Tuning an antibody against a DUF305 protein

The target is a DUF305 domain-containing protein from Alphaproteobacteria. The site is a largely helical surface together with a neighboring loop, and the binder is an antibody Fv, a pair of heavy and light variable domains.

Target sequence: MRSRMTLLMAIGLSVSTAAIAQTDGFASAMDAAMTRMHGAMMTGYSNDPDRDFARMMIPHHQGAIDMAEIELRYGKDERLRRLAQGIIVEQRQEIAVMQGILSEGGALPRHTGPTATGHPHHGDRS

Starting antibody: VH: EVKLVESGPELKKPGETVKISCKASGFDLTDYGMNWVKQAPGKGLKWMGWINTYTGELTYADDFKGRFAFSLETSASTAYLQINNLKNEDTATYFCARLDYKDGGMDYWGQGTTLTVSS VL: DIVMTQAPATLSVTPGDRVSLSCRASQSVNKKLYWYQQKSHESPRLLLKYASTPESGIPSRFSGSGSGSDFTLTINSVEPEDVGMYYCQNLYLLPHTFGGGTKLEIK

Backbone model:
């Protein structure tokens, strides 16, 4: 009885050590993704709810994509990995829709790459 | 150590173009919004706009729509401000400043780039 | 656009004075109001976040109050090193406008 409990605790500690190390990497990545997403959504309000919705939802969706990519990096459940792949595809499409709508009213959004450059549309301010 | 290092002073003539760089070190560029702030000689701070470094989206204040372009080179941890068709009123110090997405506020600033535009 | 009005434009004080700097927004900015100090020939320095929360390393003599449209920066006992410009900034509404600033001088 006591030796079985000791063996189970030893096995549990070994598994827990590997899980803790993987959880540290996963947890750190998830925390960073949530912090970036939440902060990036706080872009300031205008007098246009439709544009504010799109401007806030683009970083929200990018955060969901980032978290899904973290699942693909660390996760092992094939069902959740397939769900994560679906999230990435669907939310990228929705981001593109919102970026297209925003570009109709002003400066075009840059592509999602790190080298975004461009000249804002010089719209009528009146 | 968090640092924002801007490119050196510029002396330009009207009609020319300038590109000011702001190199970031000591932090992940995608965790902070990159803002540009103009300060004309003897004047206050004027917010020019920002890059949402997480999404790549650009926001310009109305007075800076047109001749002004923000851009980001993530691989070099560098943000850029380009001013085309320079005018005398563009004479100012230009600051880059990071915005902490978690708390808000511009907690670290570049040293400023002095631009002089004169005939 | 939202207008951020700071008063007074210049404040001349004696070291040790308790002073208050006003920032008024033309529209509510909730608590997304930020205070900066700019000493001569320097970059601005963040003092207070969310109207009242000090940034790390800010001396305890600096405090802030207000929400909505009326905000106050208080320096409980002014020191000679506090000379400079003080700016408020809105981060709730676009554009993220700065106030015109208050110059603090020592007599």
């Amino acid at each position: 009885m006591r030796s079985r409990m000791t063996l189970l605790m030893a096995i549990g500690l070994s598994v827990s050590t590997a899980a803790i190390a993987q959880t540290d990497g996963f947890a750190s990545a998830m925390d960073a993704a949530m912090t970036r997403m939440h902060g990036a959504m706080m872009t300031g309000y205008s007098n246009d709810p439709d544009r504010d919705f799109a401007r806030m939802m683009i970083p929200h969706h990018q955060g969901a994509i980032d978290m899904a990519e973290i699942e693909l990096r660390y996760g092992k459940d094939e069902r959740l990995r397939r769900l994560a792949q679906g999230i990435i595809v669907e939310q990228r499409q929705e981001i593109a829709v919102m970026q297209g709508i925003l570009s109709e009213g002003g400066a075009l959004p840059r592509h999602t790459g790190p080298t975004a450059t461009g000249h804002p549309h010089h719209g009528d301010r009146s | 150590e968090v640092k924002l290092v801007e490119s050196g002073p510029e002396l330009k003539k009207p009609g020319e173009t300038v590109k000011i760089s702001c190199k970031a070190s000591g932090f992940d560029l995608t965790d902070y919004g990159m803002n540009w702030v103009k300060q004309a000689p003897g004047k206050g701070l004027k917010w020019m706009g920002w890059i949402n470094t997480y999404t790549g989206e650009l926001t310009y204040a109305d007075d800076f729509k047109g001749r002004f372009a923000f851009s980001l080179e993530t691989s070099a941890s560098t943000a850029y401000l380009q001013i085309n068709n320079l005018k005398n009123e563009d004479t100012a110090t230009y600051f880059c400043a990071r915005l902490d997405y978690k708390d808000g506020g511009m907690d670290y600033w570049g040293q400023g780039t002095t631009l002089t535009v004169s005939s | 656009d939202i207008v951020m009005t700071q008063a007074p434009a210049t404040l001349s004080v004696t070291p040790g004075d308790r002073v208050s700097l006003s920032c008024r927004a033309s529209q509510s900015v909730n608590k997304k109001l930020y205070w900066y100090q700019q000493k001569s020939h320097e970059s601005p320095r963040l003092l207070l976040k969310y109207a009242s929360t000090p940034e790390s390393g800010i001396p305890s003599r600096f405090s802030g109050s207000g929400s909505g449209s009326d905000f106050t920066l208080t320096i409980n006992s002014v020191e000679p090193e506090d000379v400079g410009m003080y700016y408020c900034q809105n981060l709730y509404l676009l554009p993220h406008t700065f106030g015109g600033g208050t110059k603090l001088e020592i007599k």

Every structure and binding effect here comes from computation rather than measurement. Antibody residues carry H: for the heavy chain or L: for the light, and residues without a prefix belong to the target. Numbering runs sequentially along each chain. Each mutant is built on the running best, initially the starting antibody, and compared with it.

The first mutant is H:D31F + H:Y54F. In the binding loop CDR-H1, H:Asp31 forms a salt bridge with Arg36. In CDR-H2, H:Tyr54 nestles among Arg36, Met37, Ala40, Pro59 and Gln62 and hydrogen-bonds to Asp66 and the Gly63 backbone. It would seem that the pair leaves predicted affinity about where it was, so it is not kept. In a shifted pose, H:Phe31 lies against Ala32, Thr35 and Arg36, while H:Phe54 keeps most of the ring contacts but has no hydroxyl for hydrogen bonding. New packing may offset the lost polar interactions.

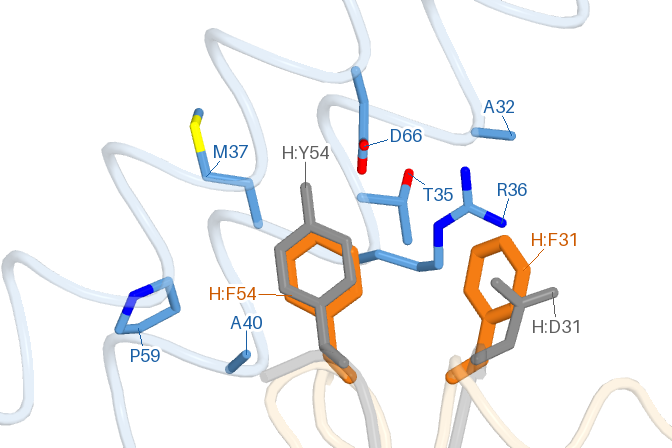
H:D31F + H:Y54F near Ala32, Arg36, Ala40 and Asp66, with old side chains in gray, new ones in orange and target residues in blue. In every panel, a dashed line is a polar contact in that particular model; the text counts only contacts that most of the models share.

H:T55V changes a CDR-H2 threonine that rests on Ile58 and Pro59. What happens to predicted binding is that it goes up sharply, and this mutant becomes the running best. H:Val55 keeps both neighbors and adds Gln62. Valine is nearly the same shape as threonine, with a methyl in place of the hydroxyl, so it probably suits this greasy patch by covering it without burying a polar group.

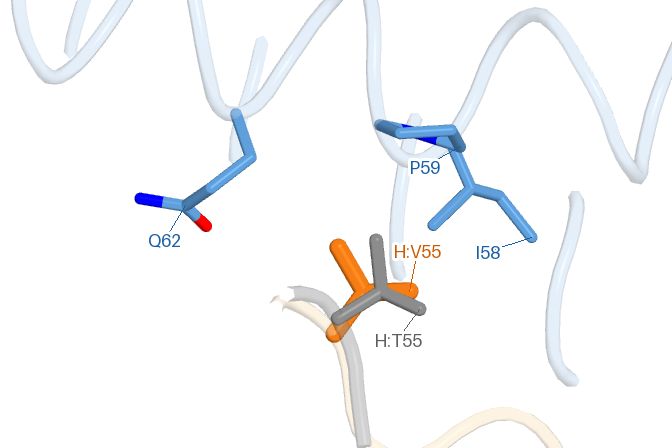
H:T55V beside Ile58, Pro59 and Gln62.

L:L94T alters a CDR-L3 leucine that touches Gly44 and Arg55 and shares a backbone hydrogen bond with Tyr45. When it comes to this mutation, modelled binding gets worse, and the leucine stays. The pose moves, and L:Thr94 keeps the backbone bond but trades Gly44 and Arg55 for Ser46. The shorter, more polar side chain likely fills the space less well.

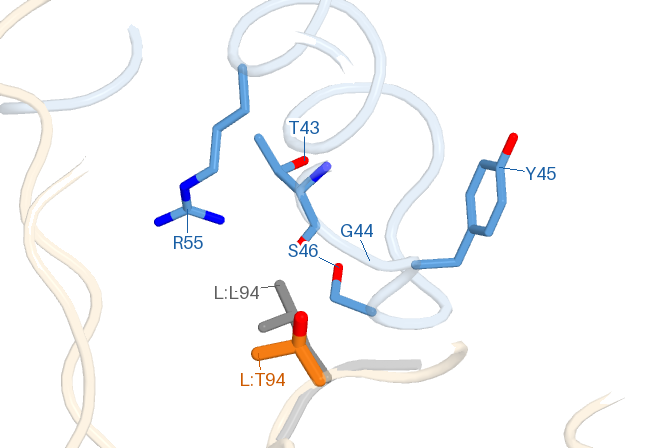
L:L94T with Gly44, Tyr45, Ser46 and Arg55.

Nearby, L:Y92A replaces a tyrosine that both leans on Tyr45 and bonds to it backbone to backbone. This variant is predicted to bind less tightly than the running best and is set aside. L:Ala92 preserves the hydrogen bond but loses the packing. A new bond from L:His96 to the Thr43 backbone apparently cannot make up for the missing ring.

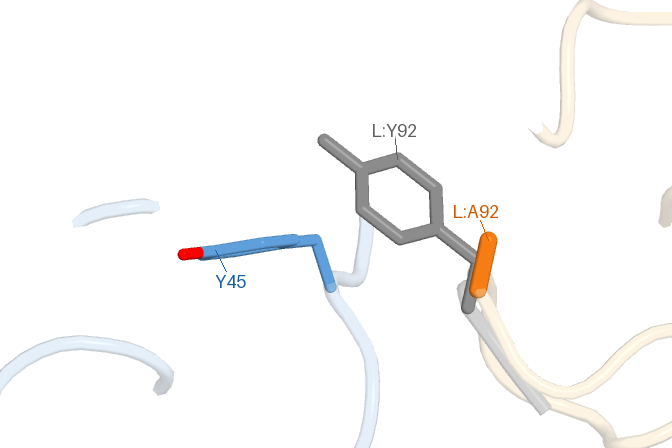
L:Y92A next to Tyr45.

H:Y54T + H:K102R changes the tyrosine lodged between Arg36 and Asp66, along with a CDR-H3 lysine that touches Thr35. The thing to know about this pair is that it leaves the computed interaction about as strong as before, and neither mutation is carried forward. H:Thr54 reaches only Ala40, while H:Arg102 meets Thr35 and Arg36. The antibody settles differently: H:Asn52 loses its bond to the Ala40 backbone, but H:Glu57 gains a salt bridge with Arg51 and H:Ile51 finds Leu108. These new contacts may compensate for the losses.

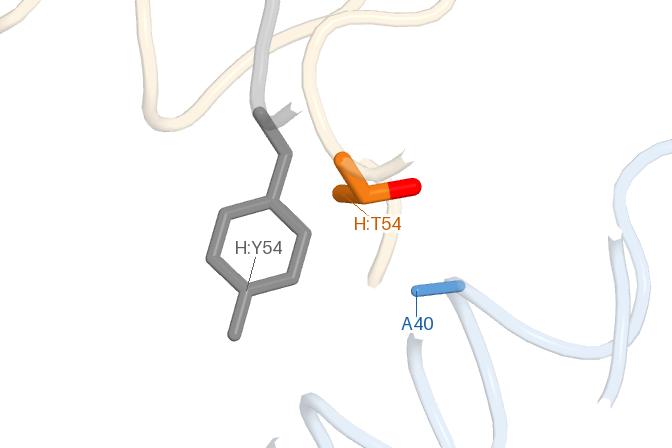
H:Y54T beside Ala40, with the old binder laid onto the new pose.

L:Y92D puts an aspartate in place of the light-chain ring that leans on Tyr45. It would seem that this leaves predicted affinity lower, so the tyrosine remains. The pose shifts, and L:Asp92 holds only the backbone hydrogen bond. Alanine and aspartate give up the same packing, which suggests that the absent ring is the common cause.

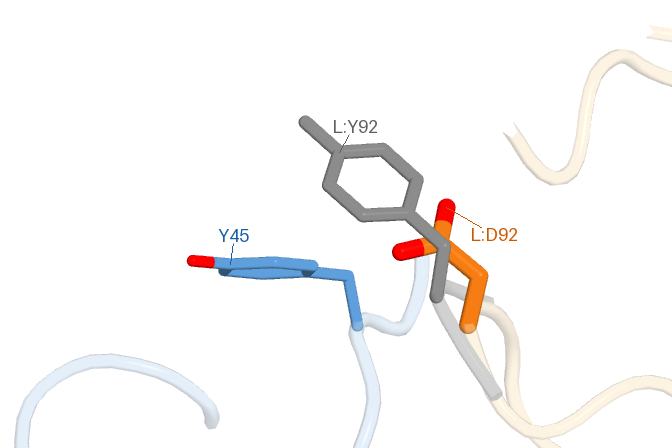
L:Y92D next to Tyr45.

H:Y101T shrinks a CDR-H3 tyrosine that lies over Gly39 and Ala40. What happens to modelled binding is that it goes up, and the mutation joins H:T55V in the running best. H:Thr101 touches just Gly39, and in the adjusted pose H:Asp31 regains packing against Arg36 that it lost with H:T55V. A smaller residue may let the antibody sit more comfortably against the helix, though the contacts alone do not explain the gain.

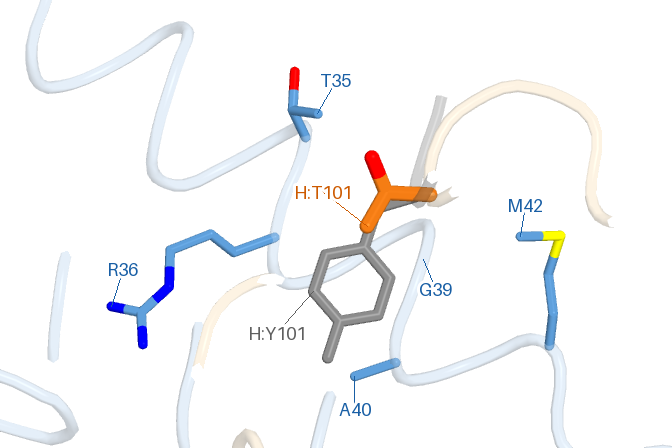
H:Y101T with Thr35, Arg36, Gly39, Ala40 and Met42.

H:N52L + H:E57L makes two polar CDR-H2 residues hydrophobic. H:Asn52 touches Ala40 and hydrogen-bonds to its backbone, while H:Glu57 rests against Leu102. Now, when it comes to this pair, predicted binding gets much worse, and both are dropped. The pose changes, with H:Leu52 against Thr43 and H:Leu57 against Arg55, and H:Thr30 loses a hydrogen bond to Arg36. Leucine's side chain cannot bond to the Ala40 backbone, a plausible cause, but this mutant cannot separate the two mutations.

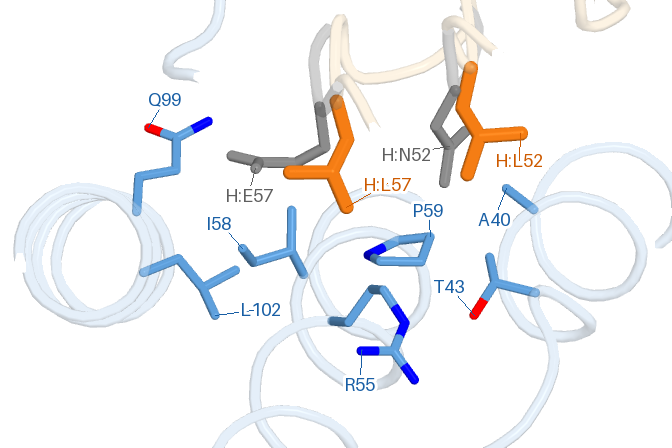
H:N52L + H:E57L among Ala40, Thr43, Arg55 and Leu102.

H:T59H swaps a CDR-H2 threonine that only grazes Arg55. The variant is expected to bind less tightly than the running best, so it is not kept. H:His59 makes no lasting contact with the target, and the pose moves. The bulkier ring might disturb its own loop, but the contacts offer no clear reason.

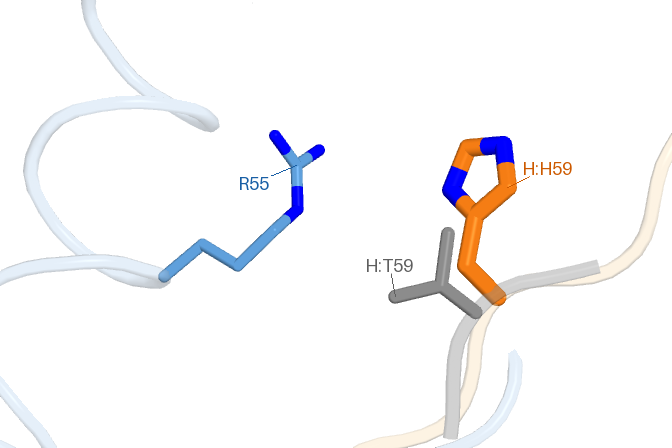
H:T59H near Arg55.

H:D31W + H:L99G replaces the aspartate paired with Arg36 and a CDR-H3 leucine that brushes Gly39. The thing to know about this pair is that it strengthens the predicted interaction, and both mutations enter the running best. H:Trp31 spreads over Ala32 and Arg36, H:Gly99 has no stable contact, and H:Thr101 leaves Gly39 as the pose adjusts. The broad indole may repay the lost salt bridge, or glycine may give CDR-H3 room to settle. Neither can be credited alone.

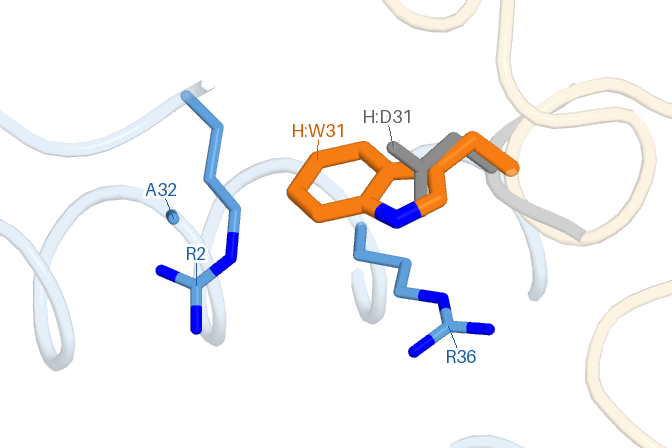
H:D31W with Arg2, Ala32 and Arg36.

H:D28T + H:N52L changes a CDR-H1 aspartate with no consistent target contact, plus the asparagine bonded to the Ala40 backbone. It would seem that these leave computed affinity far lower, and the running best stands. The modelled complex is too uncertain to read new contacts from. Suspicion falls on H:N52L, which this mutant shares with the earlier leucine pair.

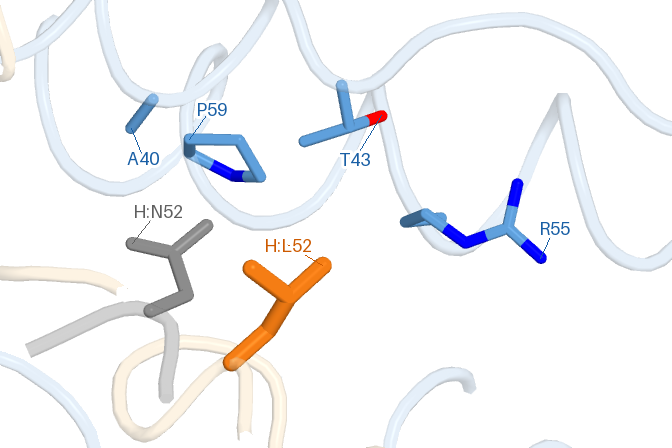
H:N52L with Ala40, Thr43, Arg55 and Pro59.

H:N52L now comes alone, again replacing the side chain that bonds to Ala40. What happens to predicted binding is that it falls steeply, so the asparagine stays. Once more, no reliable pose emerges. This mutation is enough to do the damage by itself, probably because the spot needs a compact polar group to meet the target's backbone.

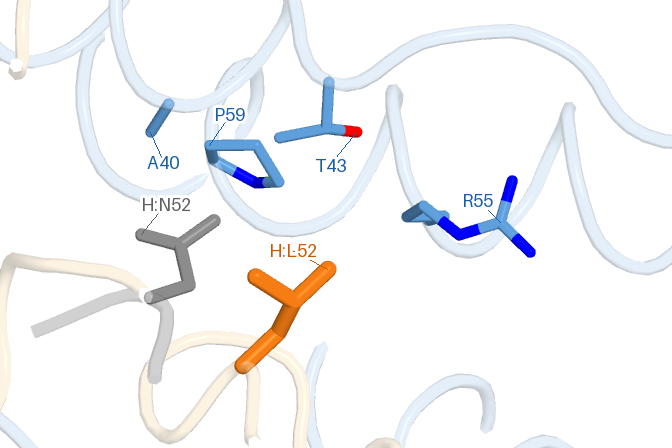
H:N52L near Ala40, Thr43, Arg55 and Pro59.

H:V55T returns threonine to the position where valine touches Ile58, Pro59 and Gln62. When it comes to this reversal, modelled binding gets far worse, and valine is retained. H:Thr55 loses Gln62 as the pose shifts, while H:Glu57 picks up a hydrogen bond to Gln99. The swap tells the same story in both directions, supporting a preference for a nonpolar side chain here.

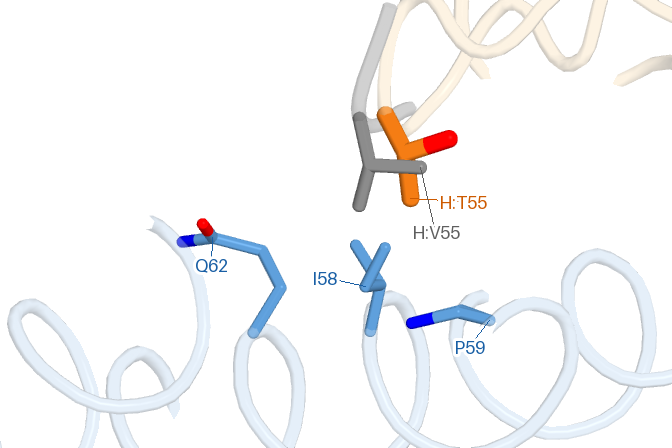
H:V55T beside Ile58, Pro59 and Gln62.

H:Y54H exchanges the ring that sits among Arg36, Ala40 and Pro59 and hydrogen-bonds to Asp66 and the backbones of Gln62 and Gly63. This variant is predicted to bind far less tightly than the running best and is discarded. H:His54 bonds to Arg36 and Asp66 but loses Pro59 and the backbone bonds. Histidine may be too short and polar to fill the site. Phenylalanine and threonine also lose contacts here without a net penalty, but each comes with a second mutation and a shifted pose that could mask the cost.

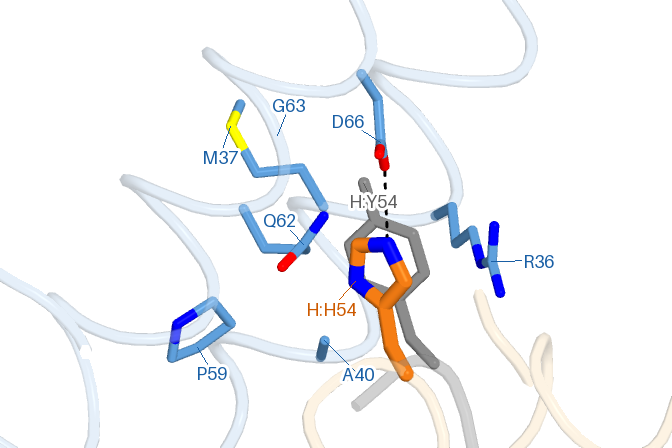
H:Y54H among Arg36, Ala40, Pro59, Gln62, Gly63 and Asp66.

The best design overall carries H:D31W + H:T55V + H:L99G + H:Y101T. It is predicted to bind far better than the starting antibody, and its interface is modelled with confidence.

Final sequence: VH: EVKLVESGPELKKPGETVKISCKASGFDLTWYGMNWVKQAPGKGLKWMGWINTYVGELTYADDFKGRFAFSLETSASTAYLQINNLKNEDTATYFCARGDTKDGGMDYWGQGTTLTVSS VL: DIVMTQAPATLSVTPGDRVSLSCRASQSVNKKLYWYQQKSHESPRLLLKYASTPESGIPSRFSGSGSGSDFTLTINSVEPEDVGMYYCQNLYLLPHTFGGGTKLEIK

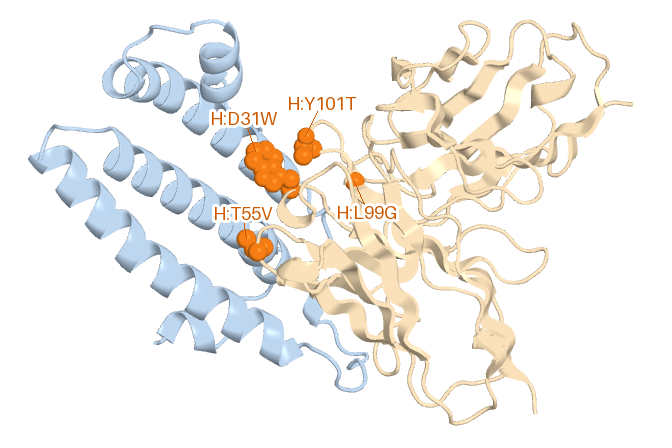
The whole final complex, with the target in pale blue, the binder in pale orange and side chains that differ from the start as orange spheres.

Against this target, the predictions favor an interface built around CDR-H2: a small hydrogen-bonding side chain at H:Asn52 for the Ala40 backbone, a ring with a polar tip at H:Tyr54 reaching Asp66, and a compact hydrophobe at H:Val55 over Ile58 and Pro59. On the target's loop around Tyr45, they favor backbone hydrogen bonds backed by the aromatic L:Tyr92 and the nonpolar L:Leu94. They also prefer the smaller H:Thr101 to tyrosine, and H:Trp31 together with H:Gly99.

They argue against leucine in place of H:Asn52, histidine in place of H:Tyr54 or H:Thr59, a hydroxyl where H:Val55 sits, and shorter side chains at the two light-chain positions. Extra hydrophobic surface looks useful where the target is itself nonpolar, while polar groups that meet its backbone are best left in place.